Side-chain changes in a minibinder against a bacterial hemerythrin-like protein

The target was a bacterial hemerythrin-like domain-containing protein, with the sequence: MENPAPLVWNDSLITGVAEIDEQHHILVHILNEAGEKLSRGANLDDYEAITHELLSYALYHFETEEALMQEYGYAQDEAPDAHRHEAEHRSFTQQVLAVREQLKAGILTPPDSLMAFLNDWLLRHIMLTDKRLAAFILARRCKAPGSS

The starting design was a 93-residue minibinder: QPFPSLSELLESGPKEFAEYFNFEDALEFIEKYKKRERSRFSKRSFIRFYDRVRRGEDGKRALREFKRENPEFDVEPLEEFLEEVYEERRRRQ

Backbone model:
């Protein structure tokens, strides 16, 4: 059985878009704290607090990314990628909501399974999907007059 | 147990900070405070302040930098909001 290691913030996670990178750093922090709490033995209240904070911040972060997609024309000019990106956000949201529904019924997702899912999802989303959006944004910032 | 002051909460560390003032509380404060227009501040700036404390940065320093960016911000409404949240949670225990 694989015990998921904590996420390590490092330069490979940086997309180059400050808004996205700042929020990714917080998500890594939230997930590492969740893993620590769950490793000490977690009850329903712990799971509720963990999934509540994670979902609230993730939704804010997804809002940031989707606003950037609109601002830079990603949904127009890279429609398949934009649709896939938004679908990943919806899928993650639904999966966390499903965990929360089980909590209401008194059913605890196994800690190792929950953390493996969350850590793997975040790493893949950053490395594959968010970096694609960020590359698009950076290219547009370099061409626009007055861009930094 | 007595309610921690804002100063005490900012010194308590990220885990205790989040127990008394989680991210949804921060969003609720922003919405309520802006509707009342007691002072002006940016939503993004406040969330960055929250994020810095949540990451374990020096909370008093983070607050000072937020105030520098938002010179019209009055901390009293934040202190009042924290007290309301604490009282609400205590009654539910």
């Amino acid at each position: 059985m694989e015990n998921p290691a904590p996420l390590v913030w490092n330069d490979s996670l940086i997309t180059g878009v400050a808004e996205i990178d700042e929020q990714h750093h917080i998500l890594v922090h939230i997930l590492n704290e969740a893993g620590e709490k769950l490793s000490r033995g977690a009850n329903l209240d712990d799971y509720e607090a963990i999934t509540h904070e994670l979902l609230s911040y993730a939704l804010y972060h997804f809002e940031t990314e989707e606003a950037l997609m609109q601002e830079y024309g990603y949904a127009q000019d890279e429609a398949p990628d934009a649709h896939r990106h938004e679908a990943e956000h919806r899928s993650f949201t639904q999966q966390v909501l499903a965990v929360r529904e089980q909590l209401k019924a008194g059913i605890l997702t196994p800690p190792d399974s929950l953390m493996a899912f969350l850590n793997d999802w975040l790493l893949r989303h950053i490395m594959l999907t968010d970096k694609r959006l960020a590359a698009f944004i950076l290219a547009r910032r370099c061409k626009a007059p007055g861009s930094s | 147990q007595p309610f921690p002051s804002l100063s005490e909460l900012l010194e308590s560390g990220p885990k205790e900070f989040a127990e008394y003032f989680n991210f949804e509380d921060a969003l609720e404060f922003i919405e309520k405070y802006k509707k009342r227009e007691r002072s002006r501040f940016s939503k993004r700036s406040f969330i960055r302040f929250y994020d810095r404390v949540r990451r374990g940065e020096d909370g008093k320093r983070a607050l000072r930098e937020f105030k520098r960016e938002n010179p019209e911000f009055d901390v009293e409404p934040l202190e009042e909001f924290l007290e309301e949240v604490y009282e609400e949670r205590r009654r539910r225990q």

The site lay on the target's helices, where acidic residues (E22, E33, E36, E53) bordered a patch formed by I26, Y57 and Y60, with H29, H52 and S56 nearby. The binder faced it with its second, third and fourth helices. All structures and effects on binding described here were computed, and none was measured. Each variant was built on and compared with the current lead, initially the starting design.

(1) F23Y with I47V was predicted to be very harmful. Binder F23, in the third helix, had rested against target S56, Y57 and Y60, and binder I47, in the fourth, against Y60. The variant could not be reliably placed on the target. An added hydroxyl or a shortened side chain may have spoiled the fit around Y60, but their effects could not be separated.

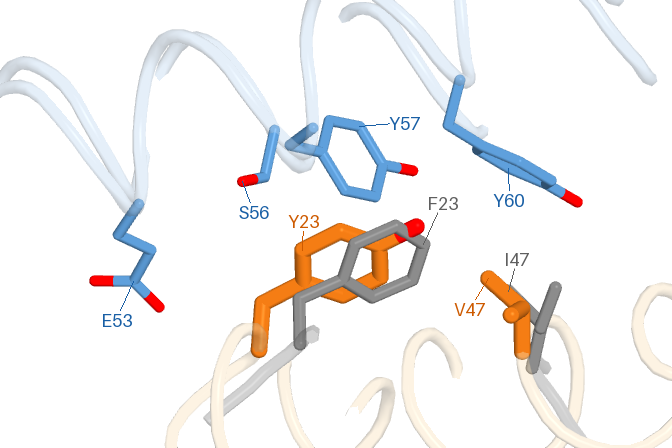
F23Y and I47V near target E53, S56, Y57 and Y60, with old side chains in gray, new ones in orange and target residues in blue. These views use one predicted model apiece and draw its polar contacts as dashes; the text goes by what most predictions agree on, which may be fewer bonds.

(2) Y50M with R54Y, both in the fourth helix, came out far behind in the prediction. Binder Y50 had only grazed target E53, whereas R54 had formed salt bridges with E33 and E53 and a hydrogen bond involving backbone with H29. No dependable complex emerged. Tyrosine cannot replace arginine's charge, a plausible cost, although Y50M may also have contributed.

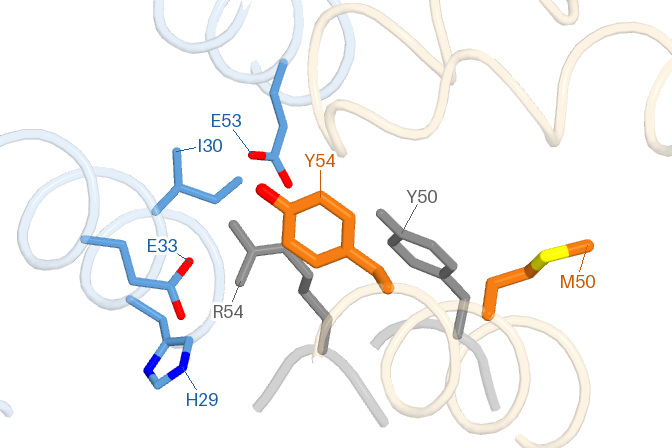
Y50M and R54Y laid onto the earlier design's pose, near target H29, I30, E33 and E53.

(3) F23L with R54K was expected to hurt greatly, and the binder's position became uncertain. Leucine kept position 23 hydrophobic but offered no ring to target Y57 and Y60. Lysine kept the charge at 54 but lacked arginine's broad hydrogen-bonding group. Either loss could have mattered.

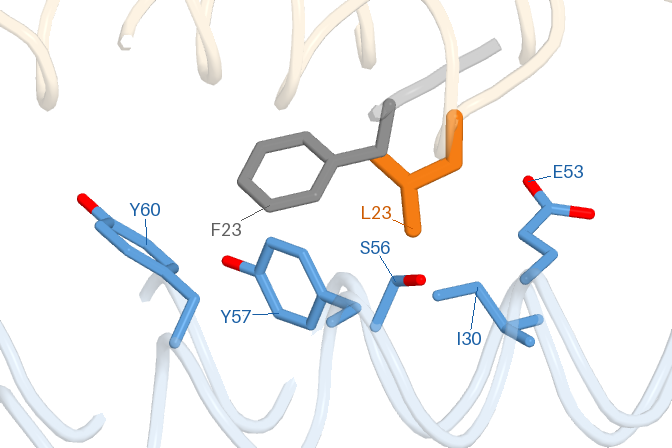
F23L beside target I30, E53, S56, Y57 and Y60.

(4) With P14L, the binder was predicted to bind much more weakly, in no well-defined orientation. This proline in the second helix had made only glancing contact with target E33, which did not explain so large an effect. Its rigid backbone may have helped position the neighbouring binder K15, which paired with target E36.

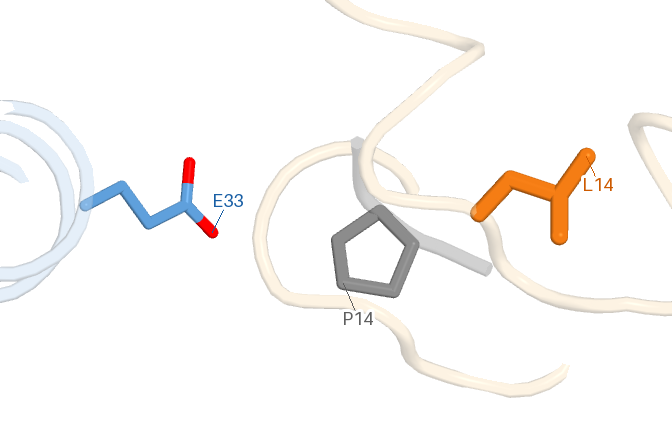
P14L laid onto the earlier design's pose, beside target E33.

(5) D51N was predicted to be helpful and became the current lead. Like the aspartate, the asparagine in the fourth helix lay against target I26 and hydrogen-bonded to Y57, and it also reached E22. Binder R55 replaced R48 as the salt-bridge partner of target E22, while binder E24 lost its hydrogen bond to S56. A neutral amide probably suited this partly hydrophobic spot in an acidic surface better than a carboxylate did.

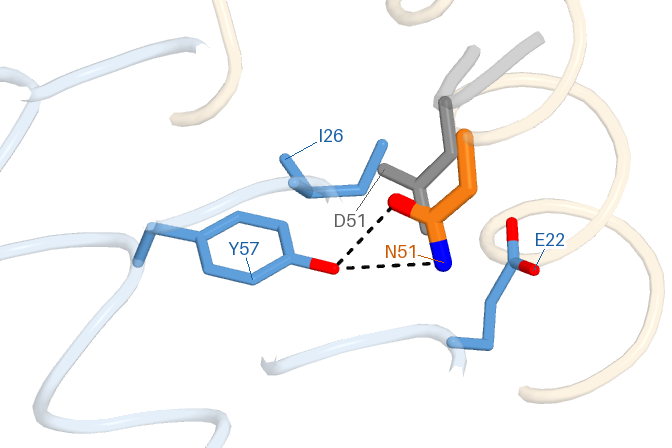
D51N among target E22, I26 and Y57.

(6) I47M was expected to hurt severely. The isoleucine had leaned on target Y60, and methionine left the binder without a credible placement. Both are hydrophobic, so the result suggested that this contact depended on isoleucine's compact, branched shape.

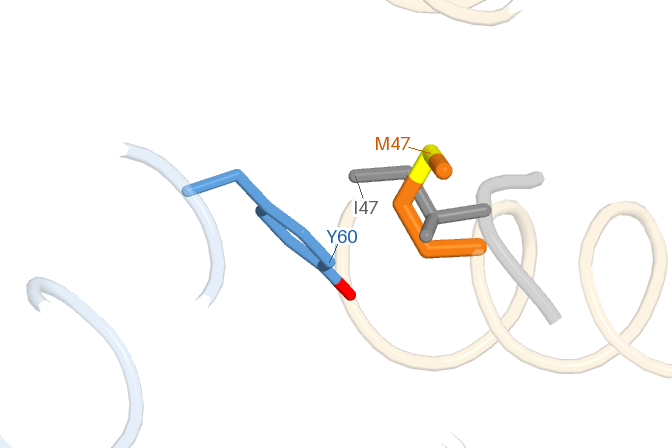
I47M beside target Y60.

(7) E24S came out far ahead in the prediction and became the current lead. The glutamate, in the third helix, had touched and hydrogen-bonded to target H52, whereas serine only brushed H52, E53 and S56. The gains appeared elsewhere: binder N22 settled against target E53, F23 formed a hydrogen bond to E53 involving backbone, and R55 lay against target E22. Removing a long, negative side chain probably let this segment approach the acidic E53.

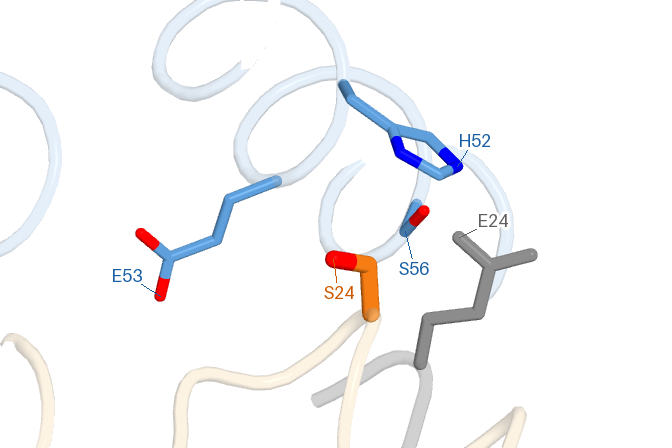
E24S near target H52, E53 and S56.

(8) R55S with V75T was predicted to bind more tightly, and both changes were carried into the current lead. Serine, in the fourth helix, gave up the arginine's salt bridge with target E22 and scarcely met E22 or I26. Position 75, in the sixth helix, had no lasting target contact before or after. Binder S24 gained hydrogen bonds to target E53, including through backbone, while binder E57 came near the like-charged target E22. A small shift in seating may explain the gain, but neither change could be credited alone.

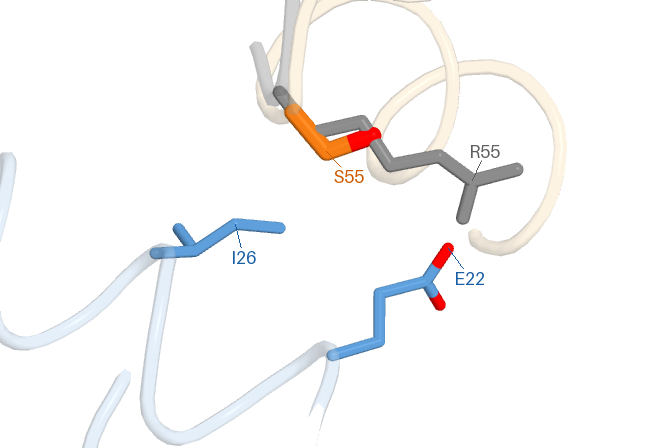
R55S near target E22 and I26.

(9) For N51W the prediction was strongly harmful, with no trustworthy binding arrangement. The asparagine had by then been nestled against target E22 and I26, hydrogen-bonding to Y57 and Y60. Tryptophan was probably too large for this space and unable to reproduce those bonds.

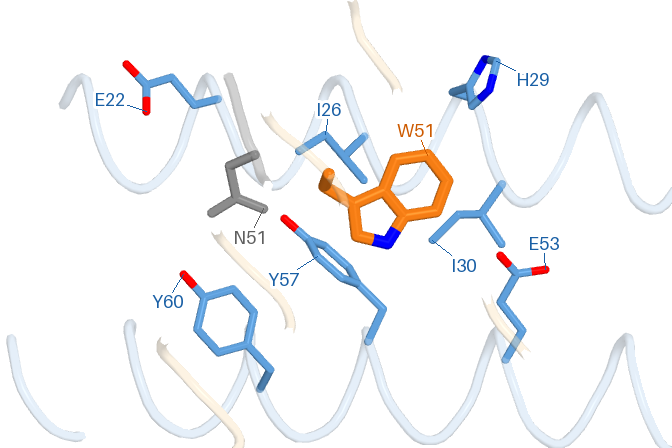
N51W amid target E22, I26, H29, I30, E53, Y57 and Y60.

(10) E57D was predicted to be harmless but no real help, and the current lead was kept. Binder E57, in a loop, had sat near target E22, and the shorter aspartate made no consistent contact. Easing this apparent repulsion made little difference, perhaps because a loop at the edge of the interface could already accommodate it.

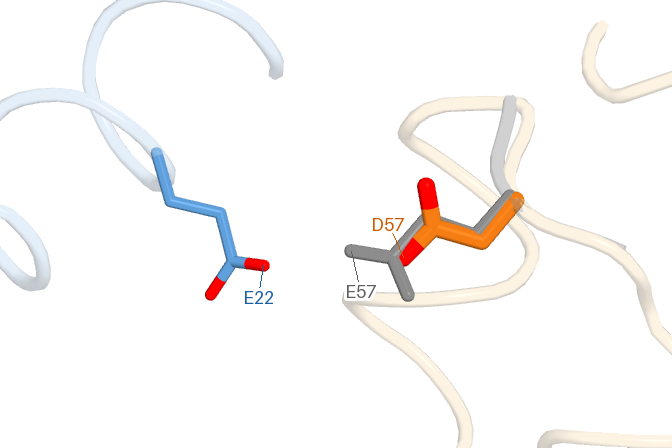
E57D near target E22.

(11) S24E, which restored the original residue, came out far behind in the prediction. Glutamate regained its contact and hydrogen bond with target H52 but lost serine's hydrogen bonds to E53 and S56. Binder N22 also left E53, and N51 lost its bond to Y60. The reversal supported the inference that an acid here kept the binder from seating closely.

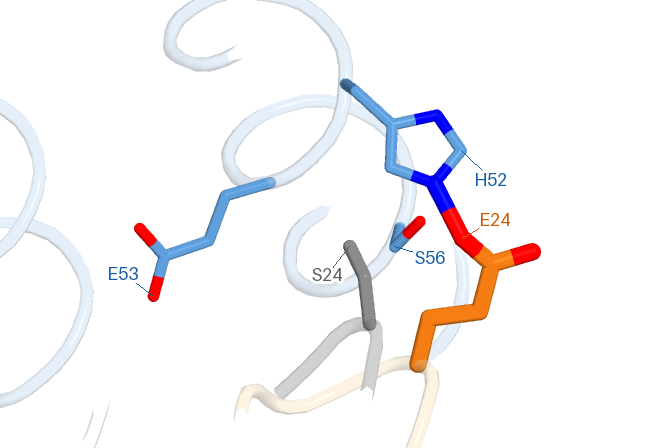
S24E near target H52, E53 and S56.

(12) Y50R was expected to hurt badly. Although the tyrosine had hardly met target E53, offering that glutamate a positive partner left the complex unresolved. The contacts did not account for this. The ring may instead have supported the binder's own fold.

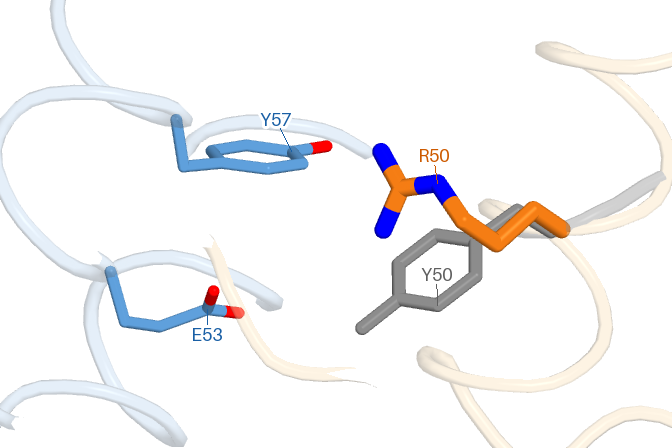
Y50R laid onto the earlier design's pose, near target E53 and Y57.

(13) R54K, this time alone, was predicted to bind more weakly. Lysine preserved the arginine's contact with target I26 and its salt bridge with E33, but binder N51 lost its hydrogen bond to Y60, and binder E57 moved away from target E22. Arginine may have held the fourth helix in a better position. The penalty was milder than in variant 3, hinting that F23L had contributed there, although the backgrounds differed.

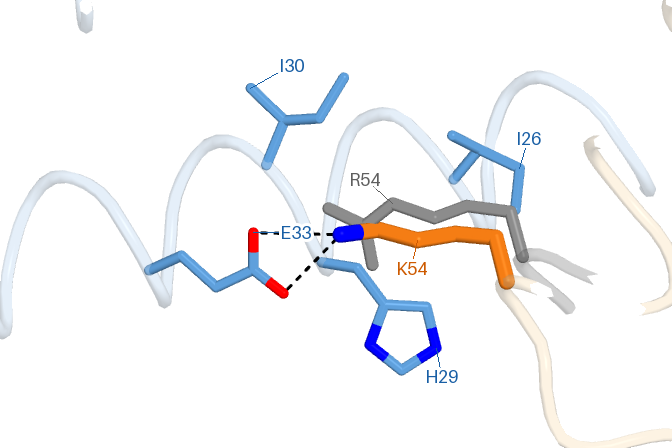
R54K among target I26, H29, I30 and E33.

(14) F23I was predicted to be highly harmful, and no convincing complex was found. The phenylalanine had covered target S56, Y57 and Y60 while its backbone bonded to E53. Isoleucine is hydrophobic too, but probably lacked the reach and flat face needed to meet the tyrosines.

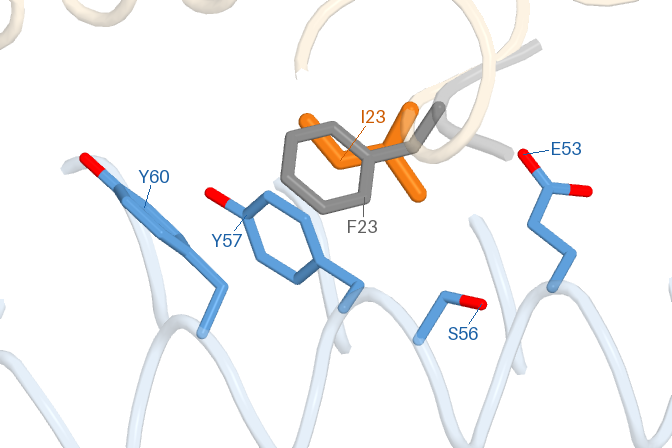
F23I beside target E53, S56, Y57 and Y60.

(15) N22I fell far behind in the prediction, leaving the binder's placement in doubt. Binder N22, in the loop just before the third helix, had rested against target E53. Asparagine often stabilizes the start of a helix, so a branched hydrophobic residue may have disturbed the backbone that presented F23 and S24, besides being a poor neighbour for a carboxylate.

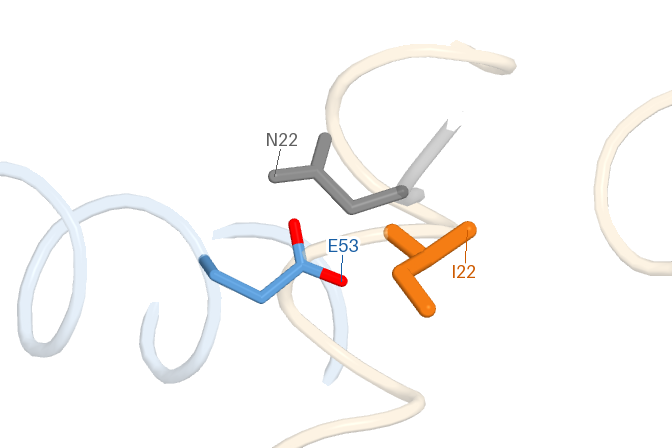
N22I laid onto the earlier design's pose, beside target E53.

(16) With F23N, much weaker binding was predicted, again without a reliable complex. A small polar amide could hardly replace the ring's contact with target S56, Y57 and Y60. Every variant that altered position 23 had fared similarly, consistent with a need for phenylalanine's particular shape and nonpolar surface, though tyrosine and leucine were tried only alongside other changes.

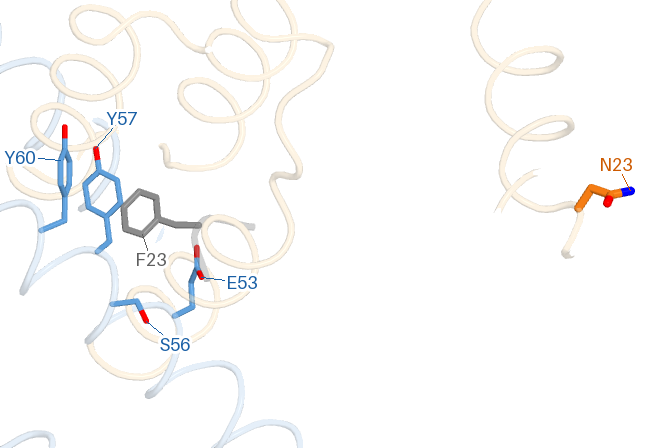
F23N laid onto the earlier design's pose, near target E53, S56, Y57 and Y60.

(17) S24W was expected to hurt. Tryptophan lay against target H52 and S56 but gave up serine's hydrogen bonds to E53 and S56, and a new salt bridge between binder E19 and target K37 did not compensate. The penalty was smaller than with glutamate, suggesting that bulk was unwelcome here and negative charge more so.

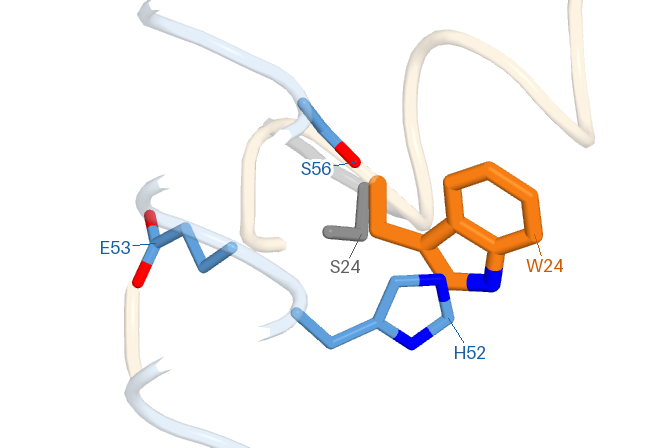
S24W near target H52, E53 and S56.

The best design overall was variant 8, which carried E24S, D51N, R55S and V75T. It came out far ahead of the starting design in the prediction, and its interface was modelled with confidence.

Its sequence was: QPFPSLSELLESGPKEFAEYFNFSDALEFIEKYKKRERSRFSKRSFIRFYNRVRSGEDGKRALREFKRENPEFDTEPLEEFLEEVYEERRRRQ

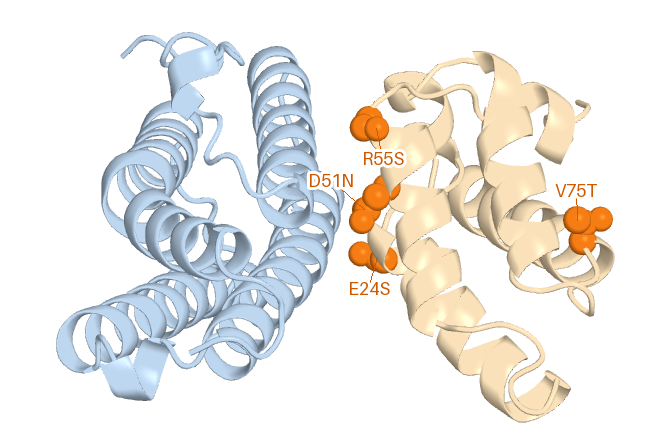
The whole final complex, with the target in pale blue, the binder in pale orange and the side chains that differ from the start as orange spheres.

Taken together, the predictions favored a closely fitted hydrophobic contact with target Y57 and Y60, supplied by phenylalanine at binder position 23 and isoleucine at 47. Around it they favored compact, uncharged polar residues: asparagine at 22 against target E53, serine at 24 bonding to E53 and S56, and asparagine at 51 bonding to both tyrosines. Arginine was preferred over lysine at 54, facing target I26 and E33. Binder K15 paired with target E36 in both the starting and final designs but was never varied, and a salt bridge from position 55 to target E22 appeared dispensable.

The predictions argued against negative charge or bulk at binder positions 24 and 51, and against even chemically similar replacements at 23 and 47. They also favored retaining P14 and Y50, whose faint contact with the target understated their apparent importance.